# Tuning an antibody against uracil phosphoribosyltransferase

The target, uracil phosphoribosyltransferase: MIRDENTNRADFIFYSNRINRLLVEEALNHLPVLPHTITTPVGRSYAGVKFEGKICGVSIMRAGEAMEQALRECCRSVRIGKILIQRDEETSQPKLFYDKLPEDIKERWVLLLDPMLATGGSALMAVDVLRSRGVPEEHICFLNLIASPEGAANFAQKFPKVRIVTAFVDQGLNEKNYIVPGLGDFGDRFYTL

The starting antibody Fv, numbered sequentially along each chain: VH: QVQLVQSGAEVKKPGASVKVSCKASGYSSEFAVTHWVRQAPGQGLEWMGETFPALNIETYNEKFKGKATMTRDTSTSTAYMELSSLRSEDTAVYYCTILNILRFEFTYWGQGTLVTVSS VL: DIVMTQTPLSLSVTPGQPASISCRSSQSISPLSPYASIEWYLQKPGQSPKLLIYKTSNRRSGVPDRFSGSGSGTDFTLKISRVEAEDVGVYYCFQRNHYSHTFGQGTKLEIK

In silico complex, binder last:
Amino acid sequence: MIRDENTNRADFIFYSNRINRLLVEEALNHLPVLPHTITTPVGRSYAGVKFEGKICGVSIMRAGEAMEQALRECCRSVRIGKILIQRDEETSQPKLFYDKLPEDIKERWVLLLDPMLATGGSALMAVDVLRSRGVPEEHICFLNLIASPEGAANFAQKFPKVRIVTAFVDQGLNEKNYIVPGLGDFGDRFYTL
Amino acid sequence: QVQLVQSGAEVKKPGASVKVSCKASGYSSEFAVTHWVRQAPGQGLEWMGETFPALNIETYNEKFKGKATMTRDTSTSTAYMELSSLRSEDTAVYYCTILNILRFEFTYWGQGTLVTVSS
Amino acid sequence: DIVMTQTPLSLSVTPGQPASISCRSSQSISPLSPYASIEWYLQKPGQSPKLLIYKTSNRRSGVPDRFSGSGSGTDFTLKISRVEAEDVGVYYCFQRNHYSHTFGQGTKLEIK
């Protein structure tokens, strides 16, 4: 459904949101848990689990915003940081223009949100930003809707300790920086006002 | 040619609320951040908070949490700042400013709005 | 909160003489974030503040080159190499980061 270019905007958003919730649930299943004892009002105890430590999301603007809602639907009151990366007109390289991250992010498990992994430049820079703030590589989980084979390989080679949770890996013929011919411009279809 | 035009001066009684508007004209950027700054009579500048609509970010100075509410009407390119439960200490000039996150030199200030709270 | 402390709070300067205003932060100002900035503003009598310097040392377009900013860590300085009559007003330093945005107390510049 999501790859059908004739899918109307409402149906496209609906199916993407369902997939994004599944991606979030999968990422959460990989987080460590601790035994947690629950005592009832009558004094009986029950075994349970809870997450070890705190989590947060980090959205790579602007595409990552769609995944933010899915994360909030799965994790009430979750904090979500924002990272804005744009191409620098002088150098043609990715450049960080804005970031707002939890002060204690180094103590958190980070769900990094970006639905499109083409060349991987923005995602690679976002991980570098997180590491510069003290987040261990192994505490980062990258949630992705659609990845190119080259982008996924580049990311995994540079950051082998980052867990990648992705729904689709596109075919090689689209790897010439045109990741989703059946989706057209994914950002426009999903984030178009 | 960029202008930030704020609403006119207001006189209010203690306990009332006031809503200051700030309309931008000649300026269009999805990367604009709006700040609000106050200046009590004879006093210095005090940052109140910011809104970044493109990222859905609102950040308040702790002093003004629960006191100020900052909103935006994107259809009219107008930012709003509402103050509740006014006290005489809230008498000040309130400025809006806009900052382009991609080019900091493109920073613009409104003319200020005097809010007077007296019994 | 990061406190920005300006010294002096008042200056009286003969036209043509240099002036220097210091601003000290309560915590080190590190450029970990591209949004973070140390800025200097001039508020002339009866006017809104106007940006002079951003990112510690960059002059805004249209600001005369007699204004310069410098500093790092906790210590920042605005210098005016030759004070002119139109430079009268109150100068504010300002720090911006994601958790704290703070003005200094202001420095009133007057002509002798």

The site centers on the target's strands, where Lys82, Leu84 and the stretch from Lys95 to Lys100 mix charged and nonpolar side chains. Met61, Arg62 and Glu103 lie nearby. All structures and binding outcomes here are computed, not measured. The best design so far is our baseline.

## 1. Three neighbors of Tyr98

Introduced into this binder, heavy-chain I57L + I101F with light-chain Y35L is a major predicted setback. All three original residues pack against target Tyr98, and heavy-chain Ile57 also reaches Lys82 and Lys100. Reshaping them together may spoil that fit, but the mutant has no reliable pose to inspect.

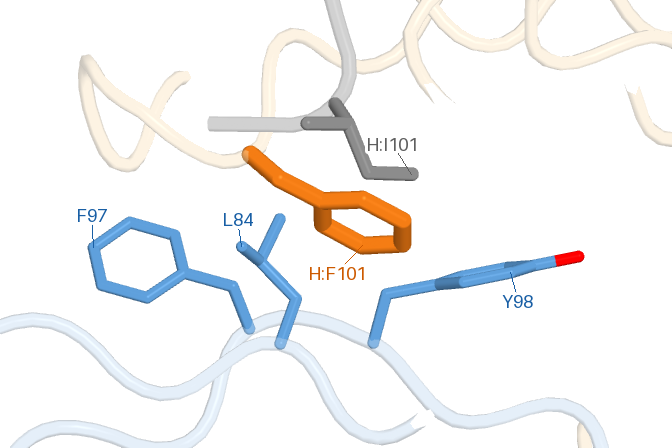
Heavy-chain I101F is shown near target Leu84, Phe97 and Tyr98, with the old side chain gray, the new one orange and the target blue. Each close-up shows one of several predicted models, with close polar atoms joined by dashes; the text follows the consensus of the predictions, so the two can differ.

## 2. Along CDR-H2

Engagement of the target by the heavy-chain E50D + I57Y + E58G mutant is predicted to wane sharply. The two glutamates only graze target Tyr98 and Lys100, while Ile57 packs against both. A bulky tyrosine might crowd that spot, though no dependable pose emerges.

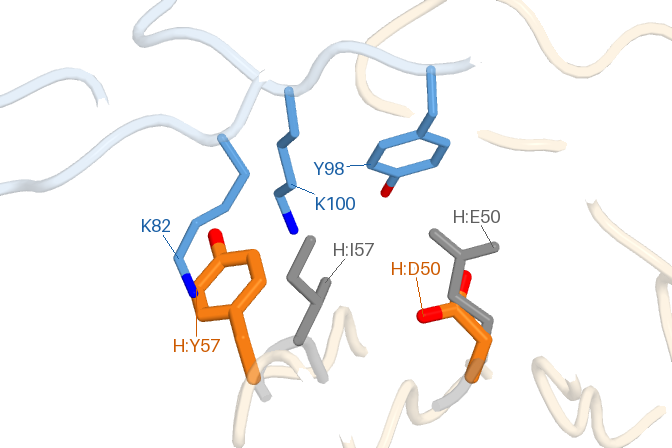
Heavy-chain I57Y + E50D is overlaid on the baseline pose beside target Lys82, Tyr98 and Lys100.

## 3. Both CDR1 loops

For predicted binding, heavy-chain E30Y with light-chain L32A + S33Y is very harmful. Heavy-chain Glu30 forms a salt bridge with target Arg62, light-chain Ser33 hydrogen-bonds to Asp99, and light-chain Leu32 brushes Arg133. Tyrosines would struggle to reproduce those polar pairings, and the mutant's placement is uncertain.

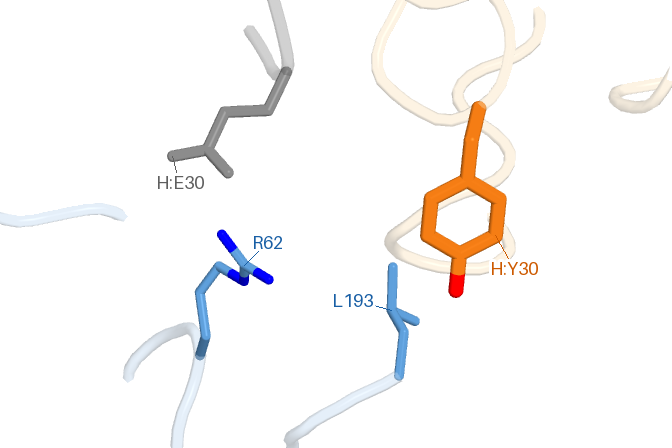
Heavy-chain E30Y is overlaid on the baseline pose near target Arg62 and Leu193.

## 4. Around Lys100

Heavy-chain N56G + I57V with light-chain Y99D is a neutral change for predicted binding. The shorter heavy-chain Val57 keeps target Lys100 but loses Lys82 and Tyr98, while Gly56 gives up only faint contacts. Light-chain Asp99 gains a salt bridge to Lys100 but sits near the like-charged Glu103. Gains and losses may cancel, and the baseline stays.

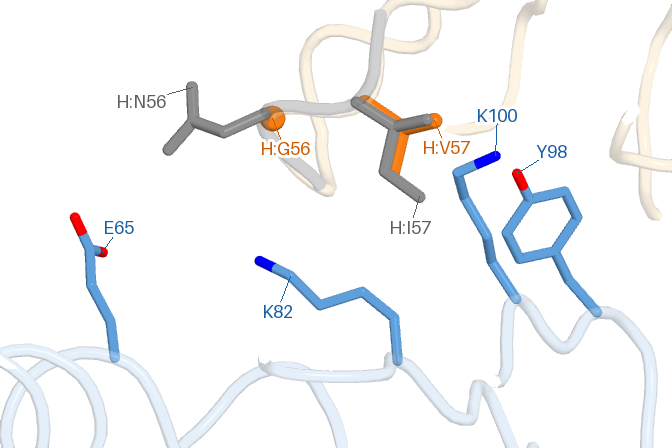
Heavy-chain I57V + N56G appears with target Glu65, Lys82, Tyr98 and Lys100.

## 5. Near Leu84

Engagement by the mutant carrying heavy-chain F31Y + L102F and light-chain S30D is predicted to intensify. Heavy-chain Tyr31 keeps target Leu84 and trades Met61 for Arg62. Heavy-chain Phe102 covers Leu84 and Gln86 as well as Phe97, which leucine already touched. Light-chain Asp30 merely grazes Arg133. Broader packing plausibly helps, and all three mutations enter the baseline.

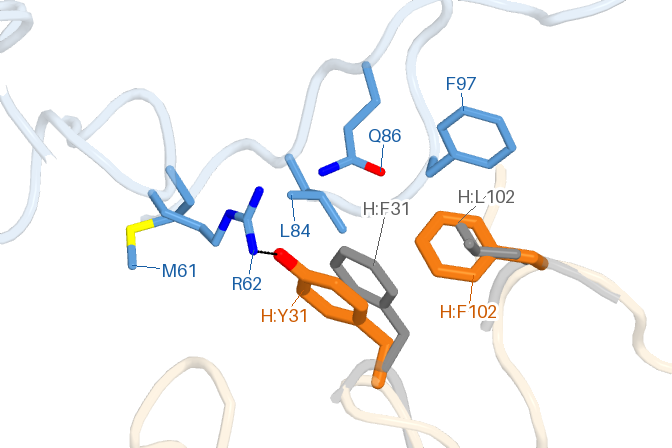
Heavy-chain F31Y + L102F appears with target Met61, Arg62, Leu84, Gln86 and Phe97.

## 6. Changing side-chain sizes

For binding to the target, heavy-chain Y31T + L55W with light-chain L32N is predicted to be severely harmful. Threonine removes the ring lying against target Arg62 and Leu84. Tryptophan may be too large where heavy-chain Leu55 meets Met61 and Tyr98 and makes a backbone hydrogen bond to Lys82. Light-chain Leu32, which rests on Ser132, turns polar. No trustworthy pose separates these possibilities.

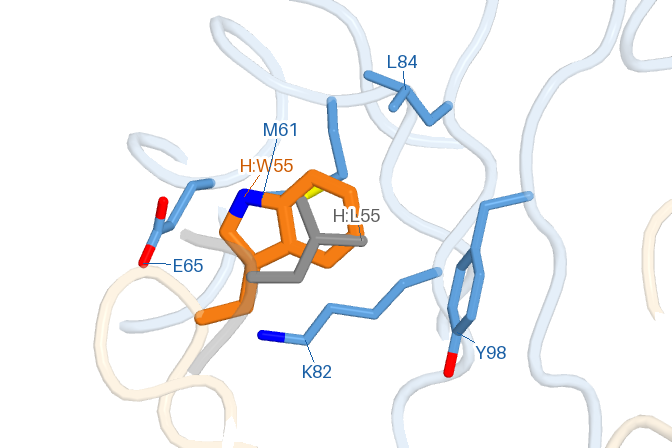
Heavy-chain L55W is overlaid on the baseline pose among target Met61, Lys82, Leu84 and Tyr98.

## 7. The tip of CDR-H3

Heavy-chain I101V + F102K with light-chain I38L is a predicted improvement. Heavy-chain Lys102 packs only on target Phe97, giving up Leu84 and Gln86. Val101 remains a light touch, and light-chain position 38 makes no steady contact before or after.

Elsewhere, heavy-chain Tyr31 leaves Arg62 and hydrogen-bonds to Gln86, while heavy-chain Asn56 bonds to Glu65. The benefit may therefore be indirect. All three mutations carry forward.

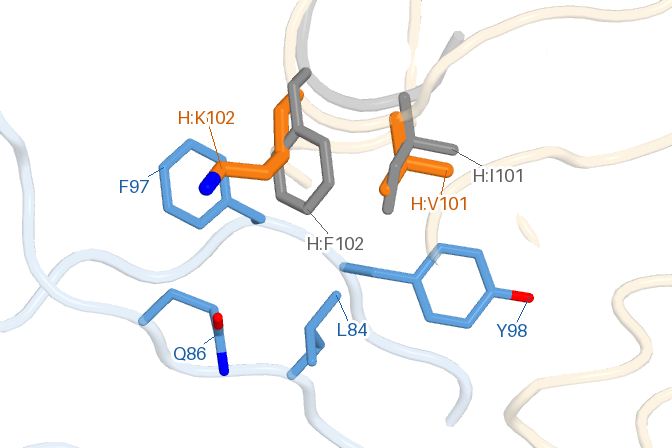
Heavy-chain F102K + I101V appears with target Leu84, Gln86, Phe97 and Tyr98.

## 8. Polar substitutions

Engagement by the mutant with heavy-chain Y31R + A54S + N56S and light-chain D30S is predicted to fall steeply. It replaces both heavy-chain residues that just gained hydrogen bonds, and arginine is probably a poor substitute for a ring against target Leu84. The other two positions contribute little contact. The resulting pose is too uncertain to read.

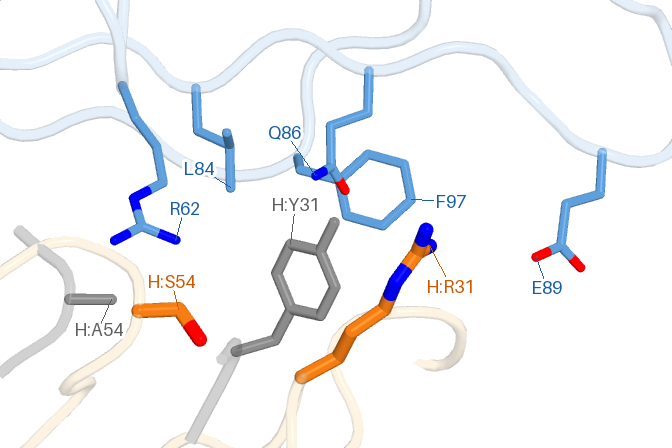
Heavy-chain Y31R + A54S appears near target Arg62, Leu84 and Gln86.

## 9. The light-chain loops

For predicted binding, light-chain P34E + H98S + Y99D is inconsequential. Glu34 forms a salt bridge with target Lys95 and a backbone hydrogen bond with Leu96, using an amide hydrogen that proline lacks. Ser98 swaps histidine's packing on Lys100 for a bond to the backbone of target Asp99.

However, light-chain position 99 loses its packing on Glu103, and the hydrogen bonds from heavy-chain Asn56 and light-chain Ser33 disappear. These losses may offset the gains. The baseline stays.

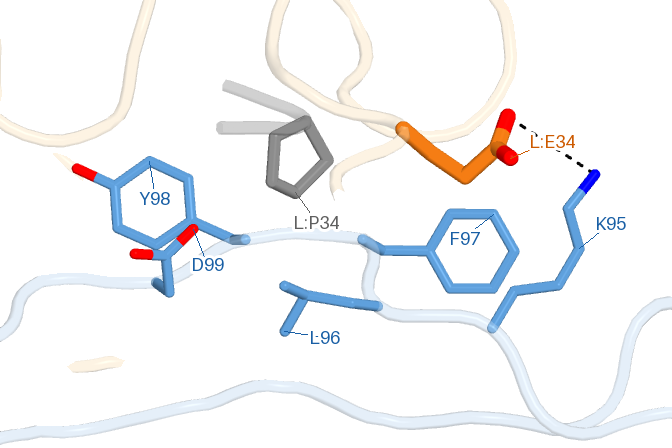
Light-chain P34E appears beside the target strand from Lys95 to Asp99.

## 10. Two mutations per chain

Introduced into the baseline, heavy-chain A54L + F104L with light-chain P34E + H98S is a predicted improvement. Light-chain Glu34 again pairs with target Lys95 and Leu96. Light-chain Ser98 now packs along Asp99, Lys100 and Leu101, bonding backbone to backbone with Leu101. Heavy-chain Leu54 reaches Arg62, which alanine did not, while position 104 stays out of contact. Heavy-chain Glu50 gains a hydrogen bond to Tyr98.

The difference from mutant 9 could lie in the new leucines, in keeping light-chain Tyr99, or both. All four mutations are kept.

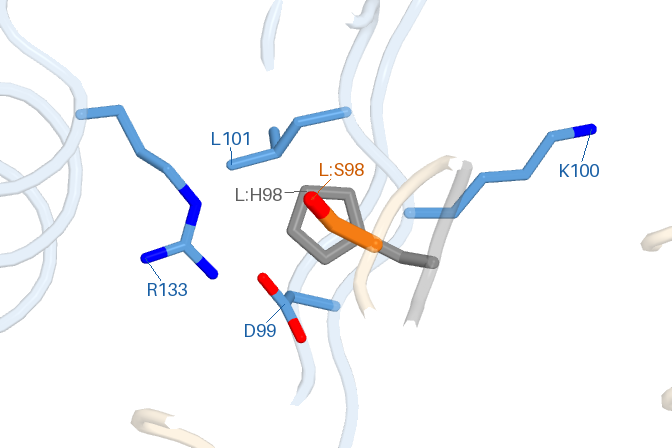
Light-chain H98S appears near target Asp99, Lys100 and Leu101, with the old binder overlaid on the new pose.

## 11. Tyr98 and Asp99

Engagement by the mutant with heavy-chain E50K + V101L and light-chain S33V is predicted to weaken greatly, leaving no credible pose. Lysine cannot accept a hydrogen bond from target Tyr98 as heavy-chain Glu50 can, and valine lacks the hydroxyl that light-chain Ser33 offers Asp99. Leucine also adds bulk where heavy-chain Val101 skims Leu84, Phe97 and Tyr98.

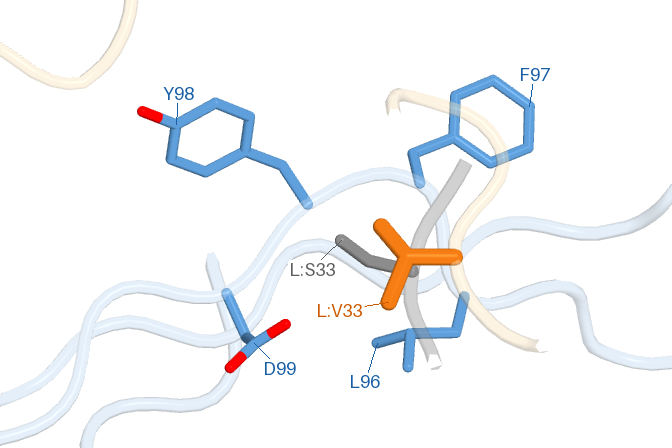
Light-chain S33V appears with target Leu96, Phe97, Tyr98 and Asp99.

## 12. CDR-H2 and CDR-L3

For predicted binding, heavy-chain N56I + T59V with light-chain Y99H is harmful. Heavy-chain Val59 still packs on target Lys100 but loses threonine's hydrogen bond, and heavy-chain Ile57 and light-chain Ser98 stop packing on that lysine. Light-chain His99 keeps Glu103. New contacts, including a backbone bond from heavy-chain Ile56 to Lys82 and a salt bridge from heavy-chain Glu50 to Lys100, apparently do not compensate.

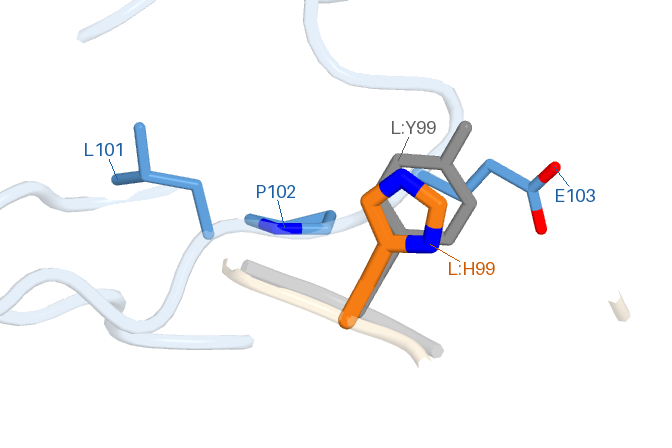
Light-chain Y99H appears with target Leu101, Pro102 and Glu103.

## 13. Facing Tyr98 and Lys100

Heavy-chain E50L + F52G + T59D is a large predicted setback. It removes both Glu50's hydrogen bond and Phe52's packing against target Tyr98. Aspartate could in principle pair with Lys100 in place of Thr59, but the mutant finds no convincing pose.

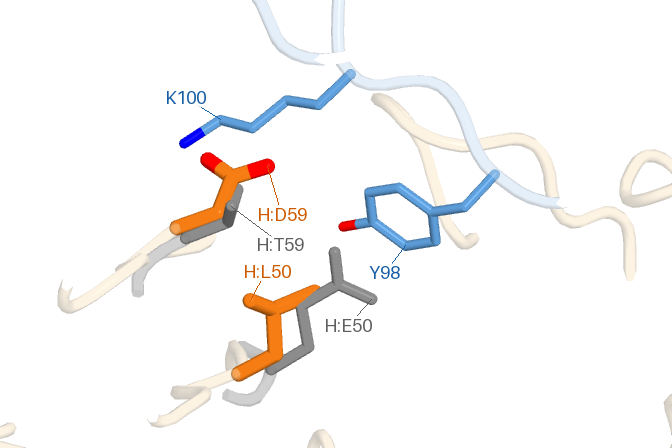
Heavy-chain T59D + E50L is overlaid on the baseline pose beside target Tyr98 and Lys100.

## 14. Across four loops

Engagement by the mutant with heavy-chain V33W + T59N + K102Y and light-chain L32I is predicted to drop markedly. Heavy-chain Trp33 gains packing on target Tyr98, and Asn59 hydrogen-bonds to Tyr98 and Lys100. But heavy-chain Tyr102 only grazes Gln86, where lysine bonded to it and packed on Phe97. Heavy-chain Tyr31 loses Leu84 and Gln86, and light-chain Ile32 leaves Arg133. Contacts added at the center seem not to repay those lost on the flanks.

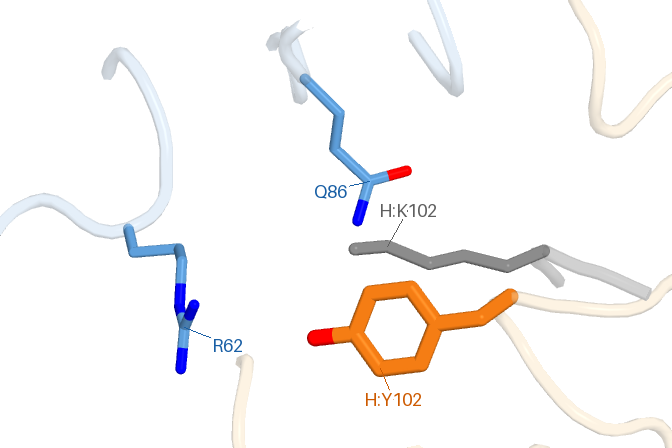
Heavy-chain K102Y appears near target Arg62 and Gln86, with the old binder overlaid on the new pose.

## What this target wants

Mutant 10 is the best design, with a confidently modelled interface and far better predicted binding than the start. It carries heavy-chain F31Y + A54L + I101V + L102K + F104L and light-chain S30D + P34E + I38L + H98S.

Its sequence: VH: QVQLVQSGAEVKKPGASVKVSCKASGYSSEYAVTHWVRQAPGQGLEWMGETFPLLNIETYNEKFKGKATMTRDTSTSTAYMELSSLRSEDTAVYYCTILNVKRLEFTYWGQGTLVTVSS VL: DIVMTQTPLSLSVTPGQPASISCRSSQSIDPLSEYASLEWYLQKPGQSPKLLIYKTSNRRSGVPDRFSGSGSGTDFTLKISRVEAEDVGVYYCFQRNSYSHTFGQGTKLEIK

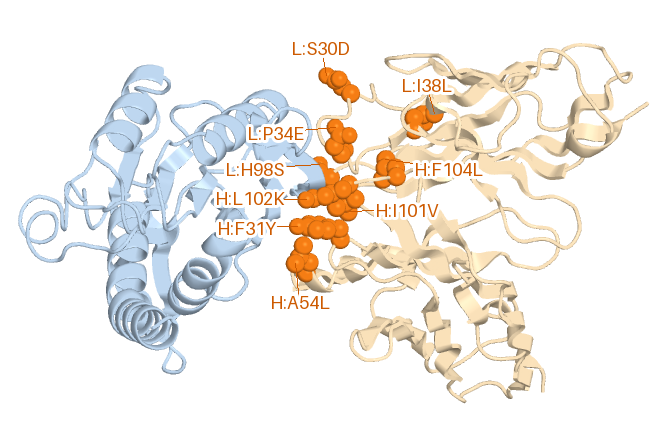
The final complex shows the target in pale blue, the binder in pale orange and the mutated side chains as orange spheres.

Because mutations always come in groups, individual preferences are inferences. The predictions favor surrounding target Tyr98 with hydrophobic and aromatic side chains, here heavy-chain Phe52, Leu55 and Ile57 and light-chain Tyr35. They also favor well-placed polar partners: heavy-chain Glu50 for Tyr98, heavy-chain Thr59 for Lys100 and light-chain Ser33 for Asp99.

On the flanks, heavy-chain Tyr31 and Lys102 combine packing on Leu84 and Phe97 with hydrogen bonds to Gln86. Light-chain Glu34 and Ser98 pair with the target's backbone, while heavy-chain Leu54 and light-chain Tyr99 cover Arg62 and Glu103.

The predictions argue against stripping the rings from heavy-chain 31 and 52, adding bulk at heavy-chain 55, 57 or 101, or replacing heavy-chain Glu50 and Thr59 or light-chain Leu32 and Ser33.